# Designing a minibinder for an archaeal GNAT acetyltransferase

The target is a GNAT family N-acetyltransferase from Archaea.

Target sequence: MSLAIEPARDELALVRRLLAANGLPHADVHDKPQAFHLIHRADELVGAAGLEIHDPHALLRSLVFRPRHRGHGHGTEICRRLERRAQTQDVQTMYLLTTTAAGFFRQRGYEVIKRTAAPAAIQRTSEFSKLCPASATCMAKPLDSSSTNRGR

Starting binder sequence: SDEGIEITENEITITYLTDEEDVEEFLEEKKDSPLGKVLDHLKGPSKVLELAGKTSTAEVGDKTLTLLIEVHATRGRRYLAFVVIARRR

Backbone model:
Amino acid sequence: MSLAIEPARDELALVRRLLAANGLPHADVHDKPQAFHLIHRADELVGAAGLEIHDPHALLRSLVFRPRHRGHGHGTEICRRLERRAQTQDVQTMYLLTTTAAGFFRQRGYEVIKRTAAPAAIQRTSEFSKLCPASATCMAKPLDSSSTNRGR
Amino acid sequence: SDEGIEITENEITITYLTDEEDVEEFLEEKKDSPLGKVLDHLKGPSKVLELAGKTSTAEVGDKTLTLLIEVHATRGRRYLAFVVIARRR
Repeated sequence: MSLAIEPARDELALVRRLLAANGLPHADVHDKPQAFHLIHRADELVGAAGLEIHDPHALLRSLVFRPRHRGHGHGTEICRRLERRAQTQDVQTMYLLTTTAAGFFRQRGYEVIKRTAAPAAIQRTSEFSKLCPASATCMAKPLDSSSTNRGR
Repeated sequence: SDEGIEITENEITITYLTDEEDVEEFLEEKKDSPLGKVLDHLKGPSKVLELAGKTSTAEVGDKTLTLLIEVHATRGRRYLAFVVIARRR
């Protein structure tokens, strides 16, 4: 029973409420219907995640799990799959802001950068310019092409 | 209401519950909170489920409380979101 990550589509209100219940920025969810996803395991809601494509960059945001689904390695799996999805769209670098999870993302290959070092397109996003507190840590990860094969 | 009503506190508590046992546990967990005081007037999970999809308002002390119980469905399952807005009079 693998996780399903699907665009929220007409279920954006559920995404917004899930983010709000977890203290995450949610005011712009309805403005970005293509960026937000629901995560299911079979027919059970597990959480939500956001991926904004700003070619050749992307912003990972709004990764949240319902309390009963935390501590099961889901964060690692969802990050891997969203990074792969970004790679297939020729994204070269993934960016994020976090207040509490920098250690988790460092283990995922993200490194801390200054916010002013992020590309202008990323800095102009609602997440960077309006919604997240100034104290949030900015992190970035270079993405390899999904077609790269070292064992050729 | 008069011009003396002030919004000194907005309390939004959102939770997603999948069954009656989750509602029972949630109600016990929240019994001493402002949300719990509102939900205690409902007297159990059956009344909570009866009010799903509805808005109600009550005055508690010097505050007006609005409770909205939203129903969200995904993949054939239903989840409740409790939204409590408190306004100080």

All structures and binding outcomes here come from prediction rather than measurement.

Variant 1. Together, I14->V, E70->D, R77->N and Y79->N severely compromise predicted affinity, so the starting binder remains the parent sequence, the best design so far. No reliable pose emerges. In the parent, binder I14 and E70 engage target R17, binder R77 pairs with target D43, and binder Y79 rests against target L45 and R66. The shorter replacements may fail to reach these partners.

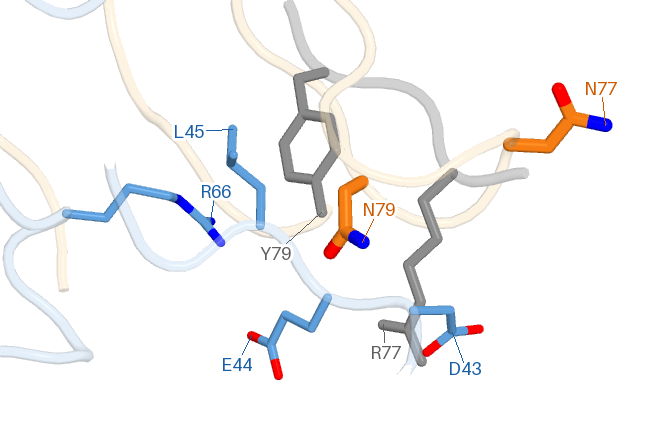
Y79->N and R77->N overlaid on the parent pose, with old side chains gray, new ones orange, and target D43, E44, L45 and R66 blue. These views use one predicted model apiece and draw its polar contacts as dashes; the discussion ignores those that don't recur across predictions.

Variant 2. It would seem that Y16->A with D22->T leaves predicted affinity much higher, and both are carried forward. Binder Y16 only grazes target R66, A16 only grazes target A21, and binder position 22 makes no lasting contact. The benefit may come from a shift in pose: binder G4 gains a backbone hydrogen bond with target A21, binder E6 hydrogen-bonds to target H26, and binder T15 settles against target A20.

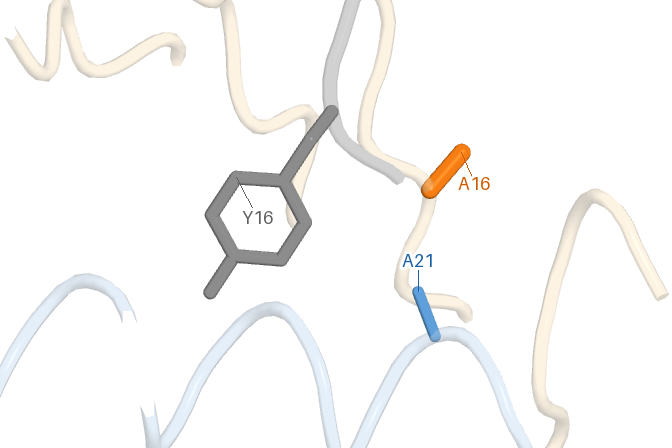
Y16->A near target A21, with the earlier binder overlaid on the new pose.

Variant 3. Following E3->Y, T22->Q, A81->E and V83->W, the target is expected to be bound far less well than by the parent sequence. Binder D2, Y3, Q22 and E81 gain polar contacts with target N22, A21, R68 and R17, respectively. However, binder W83 loses the close fit of valine against target R17, and binder E6 and H72 lose contacts with target H26 and A13. This mixed exchange does not readily explain so large a decline.

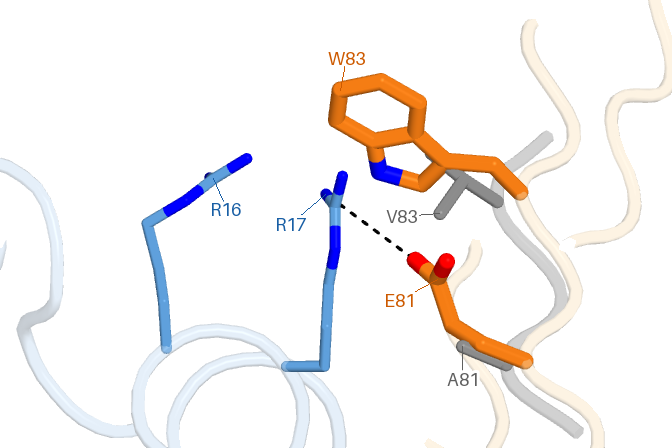
A81->E and V83->W beside target R16 and R17.

Variant 4. Consider D2->I, G4->V, D19->T and E70->W. Relative to the parent sequence, computed affinity is sharply lowered, and the binder cannot be placed with confidence. In the parent, binder D19 forms salt bridges with target R66 and R68, and binder E70 with target R17. Neutral replacements cannot make these pairs, while a branched valine may disturb the backbone bond from binder G4 to target A21.

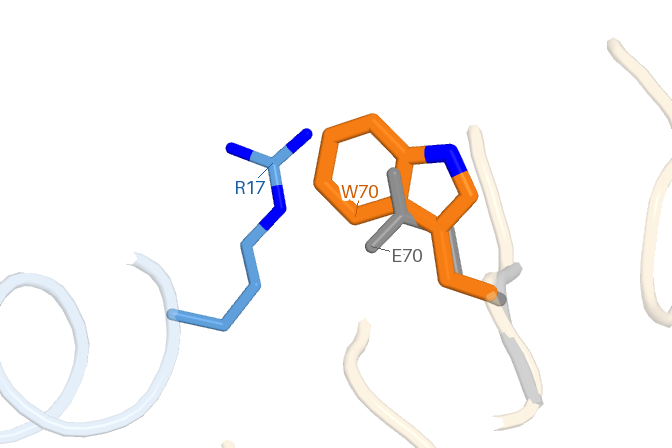
E70->W overlaid on the parent pose, beside target R17.

Variant 5. By the model's reckoning, the variant with A16->Y, T18->V, G44->N and R77->K is a stronger binder, and it becomes the parent sequence. Binder positions 16 and 18 still only brush the target, and 44 has no steady contact. Binder K77 stays against target D43 but lacks arginine's salt bridge. The gain may be indirect, since binder D2 now lies against target A21 and N22 and hydrogen-bonds to the latter. Tyrosine's return also suggests that position 16 need not be small.

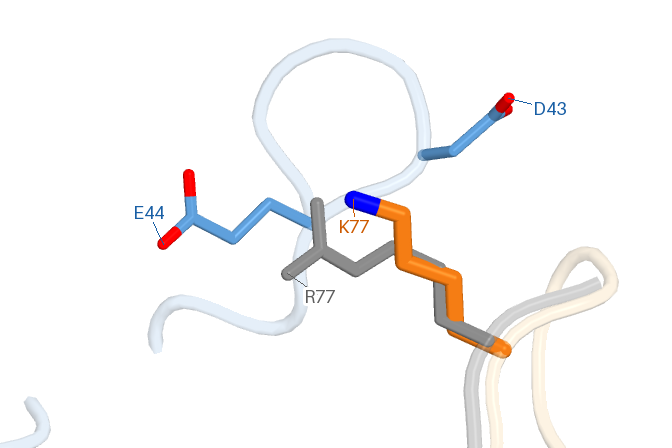
R77->K beside target D43 and E44.

Variant 6. The predicted effect of E6->L, T15->L, L17->W and T74->K on binding is highly unfavorable. No dependable pose is found. In the parent, binder E6 hydrogen-bonds to target H26, and binder T74 to target E11 and H40. Binder T15 and L17 fit against the target helix bearing L14, L18, A20 and A21. Lost hydrogen bonds and crowding by larger side chains could both contribute.

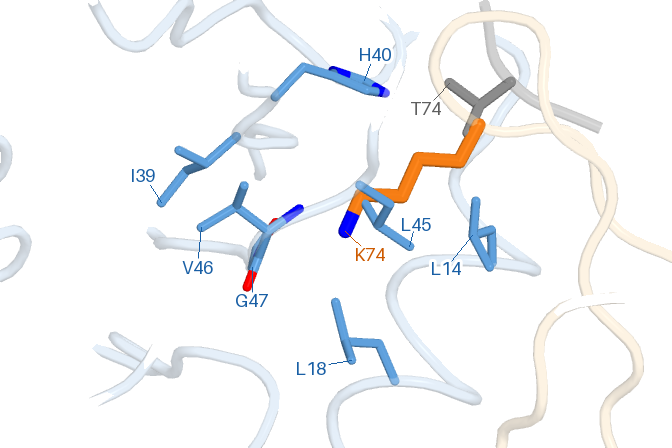
T74->K overlaid on the parent pose, near target L14, L18, H40 and L45.

Variant 7. The substitutions D2->V and K77->L greatly compromise modelled affinity. Binder D2 hydrogen-bonds to target N22 and forms a salt bridge with target R66, whereas valine merely skims target P67. Binder L77 still meets target D43 but offers no complementary charge, and binder E6 no longer rests on target H26. Either lost charge could account for the decline.

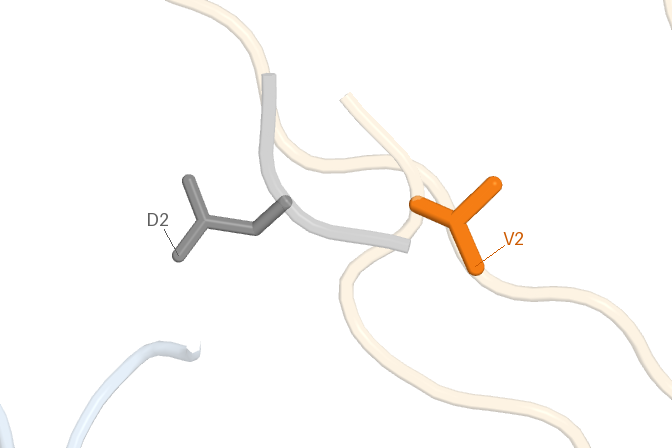
D2->V, with the earlier binder overlaid on the new pose.

Variant 8. It appears that Y16->F with K77->Y leaves predicted affinity far lower. Binder position 16 loses its faint contact with target A21. Binder Y77 leaves target D43 for target L14, L45 and R66, and binder E6 again loses its packing with target H26. The aromatic contacts may be a poor substitute for a positive charge near target D43, although that substitution is not tested alone.

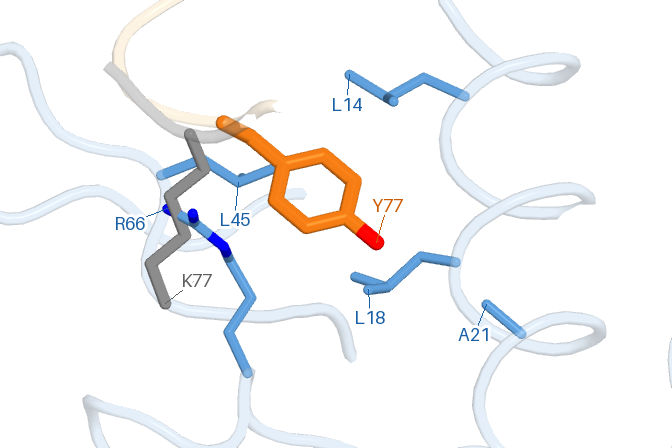
K77->Y near target L14, L45 and R66, with the earlier binder overlaid on the new pose.

Variant 9. Following D2->E and T66->S, the target is expected to be bound about as well as by the parent sequence, which is retained. Binder E2 reproduces aspartate's contacts, including the hydrogen bond to target N22 and the salt bridge with target R66. This site seems to accept a carboxylate on a side chain of either length. Binder position 66 has no persistent contact before or after.

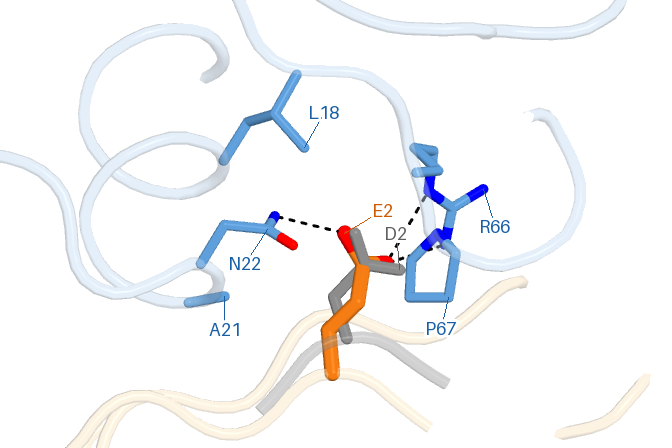
D2->E among target A21, N22, R66 and P67.

Variant 10. Consider D2->E, E3->L, R75->Q and A81->Q. Predicted affinity falls far below that of the parent sequence, and the pose is uncertain. Since D2->E is tolerated in variant 9, the other substitutions are likelier causes. Glutamine cannot keep the salt bridge from binder R75 to target E6, and it may crowd the spot where binder A81 meets target R17. Binder E3 bonds to target A21 through its backbone, so leucine's effect is harder to infer.

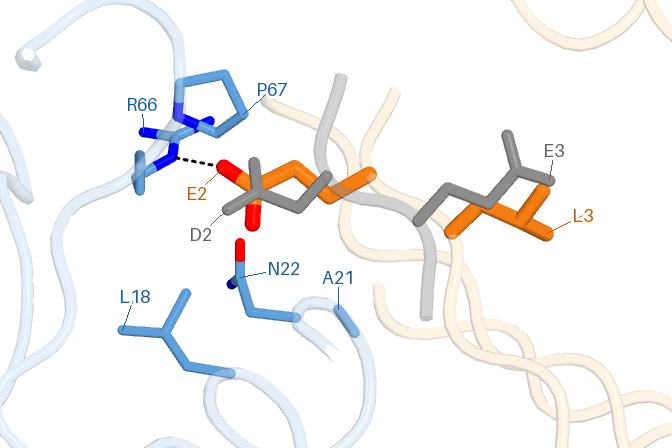
D2->E and E3->L near target A21, N22, R66 and P67.

Variant 11. As modelled, the variant with E3->D, L17->F, R75->Y and K77->S is a much weaker binder than the parent sequence. It has no trustworthy pose, so explanations are tentative. Phenylalanine may fit poorly where binder L17 meets target L14 and L18. Replacing both binder R75 and K77 also removes the positive charges facing target E6 and D43.

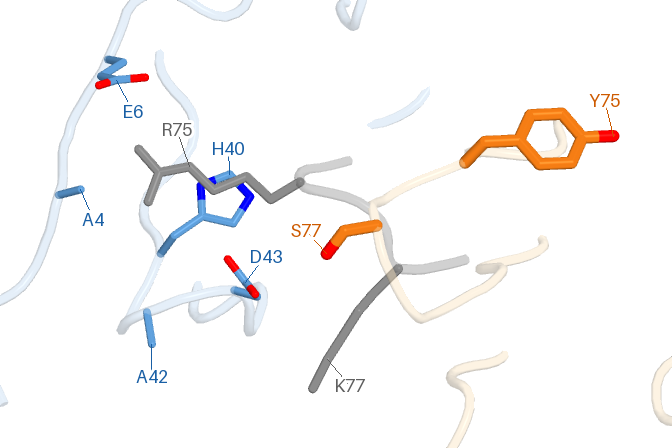
R75->Y and K77->S overlaid on the parent pose, near target E6, H40, A42 and D43.

Variant 12. Taken together, S1->P, D19->P, R75->Y and K77->R have essentially no effect on predicted binding, and the parent sequence stands. Binder P1 loses only a glancing contact, while P19 gives up salt bridges with target R66 and R68 but removes a like charge near target E44. Binder Y75 trades the salt bridge to target E6 for a hydrogen bond and stays against target H40 and D43. Binder R77 regains its salt bridge with target D43, and binder Y79 loses its packing on target R66. These changes plausibly offset one another.

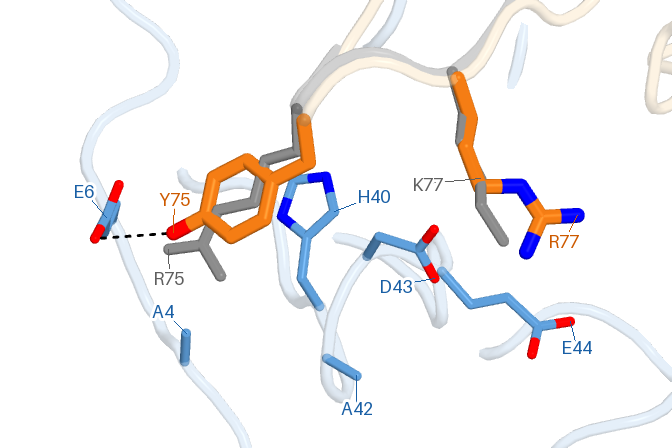
R75->Y and K77->R beside target E6, H40, D43 and E44.

Variant 13. The substitutions V18->L, E70->R, K77->E and Y79->R badly compromise computed affinity. No convincing pose results. In the parent's geometry, binder R70 would face target R17, binder E77 target D43, and binder R79 target R66. Each pairing joins like charges, making repulsion a likely cause.

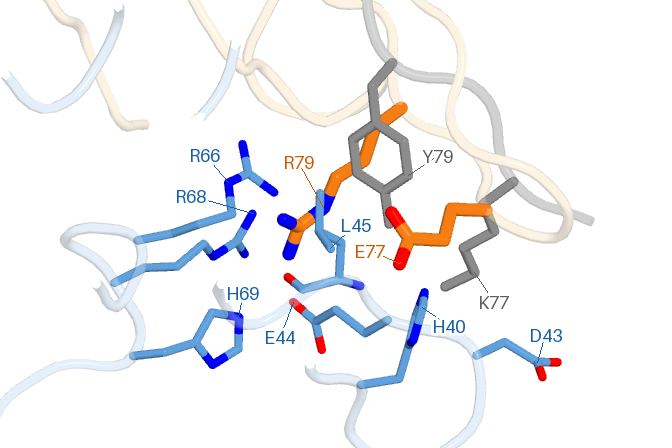
Y79->R and K77->E overlaid on the parent pose, near target D43, E44, L45 and R66.

Variant 14. It would seem that L68->F with Y79->R leaves predicted affinity much lower. The binder's placement is again uncertain. In the parent, binder L68 hardly reaches target R17, whereas binder Y79 hydrogen-bonds to the backbone of target L45 and lies against target L45 and R66. Exchanging that ring for a positive charge is the more obvious suspect, though phenylalanine may contribute.

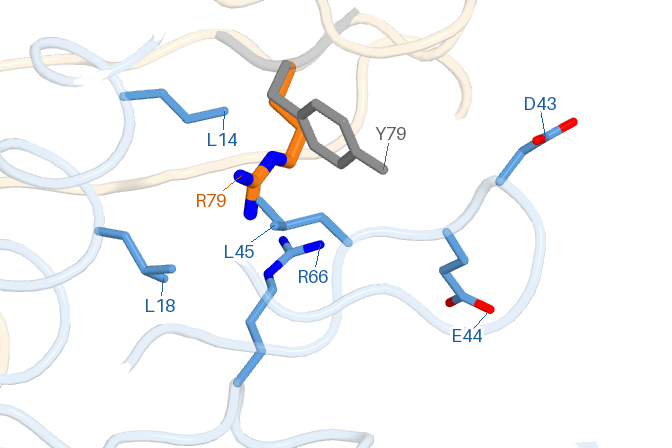
Y79->R overlaid on the parent pose, near target L14, L18, L45 and R66.

Variant 15. Following E70->K and K77->Y, the target is predicted to be bound far more weakly than by the parent sequence. Binder K70 turns the salt bridge with target R17 into a meeting of like charges. Binder Y77 remains against target D43, without a charge to complement it. Binder T74 also loses its hydrogen bond to target E11 and its packing against target H40, suggesting that the disturbance spreads beyond the substituted sites.

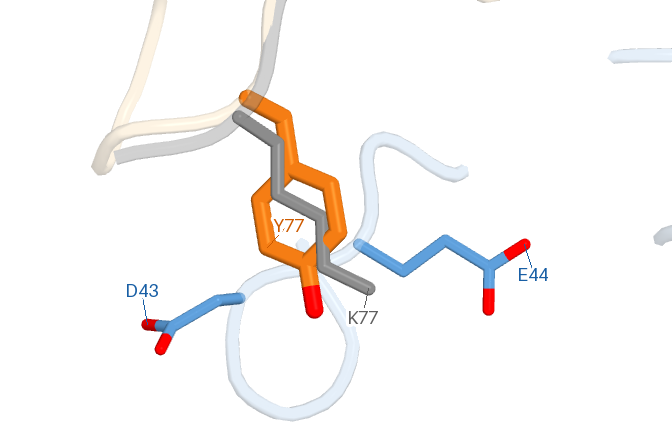
K77->Y beside target D43 and E44.

The best design overall is variant 5, which is predicted to bind far better than the starting binder and has a confidently modelled interface. Its net substitutions are T18->V, D22->T, G44->N and R77->K.

Final binder sequence: SDEGIEITENEITITYLVDEETVEEFLEEKKDSPLGKVLDHLKNPSKVLELAGKTSTAEVGDKTLTLLIEVHATRGKRYLAFVVIARRR

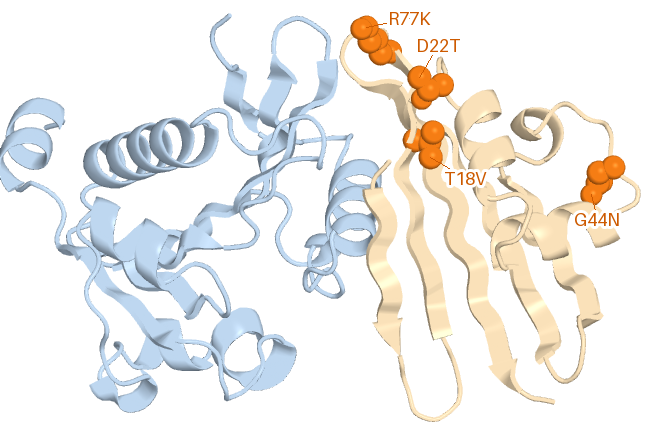
The final complex, with the target pale blue, the binder pale orange, and side chains that differ from the start as orange spheres.

The predictions favor a binder whose first strand lies along the end of a target helix. Binder E3 and G4 make backbone hydrogen bonds with target A21, and binder E6 reaches target H26. Binder position 2 suits aspartate or glutamate, which engage target N22 and R66. Binder T15, L17, H72, A81 and V83 cover the helix, while T74 offers a small polar side chain to target E11 and H40, and Y79 an aromatic ring and hydrogen bond to target L45.

They also favor matched charges: glutamate at binder position 70 for target R17, and lysine or arginine at 77 for target D43. Binder position 75 suits arginine facing target E6, although tyrosine is tolerated in a variant that also carries R77. Because every variant combines substitutions, these individual preferences remain inferences. On that basis, the changes to avoid are removing the charge at binder positions 2, 70 or 77, placing like charges across the interface, giving up Y79, and adding bulk against the target helix.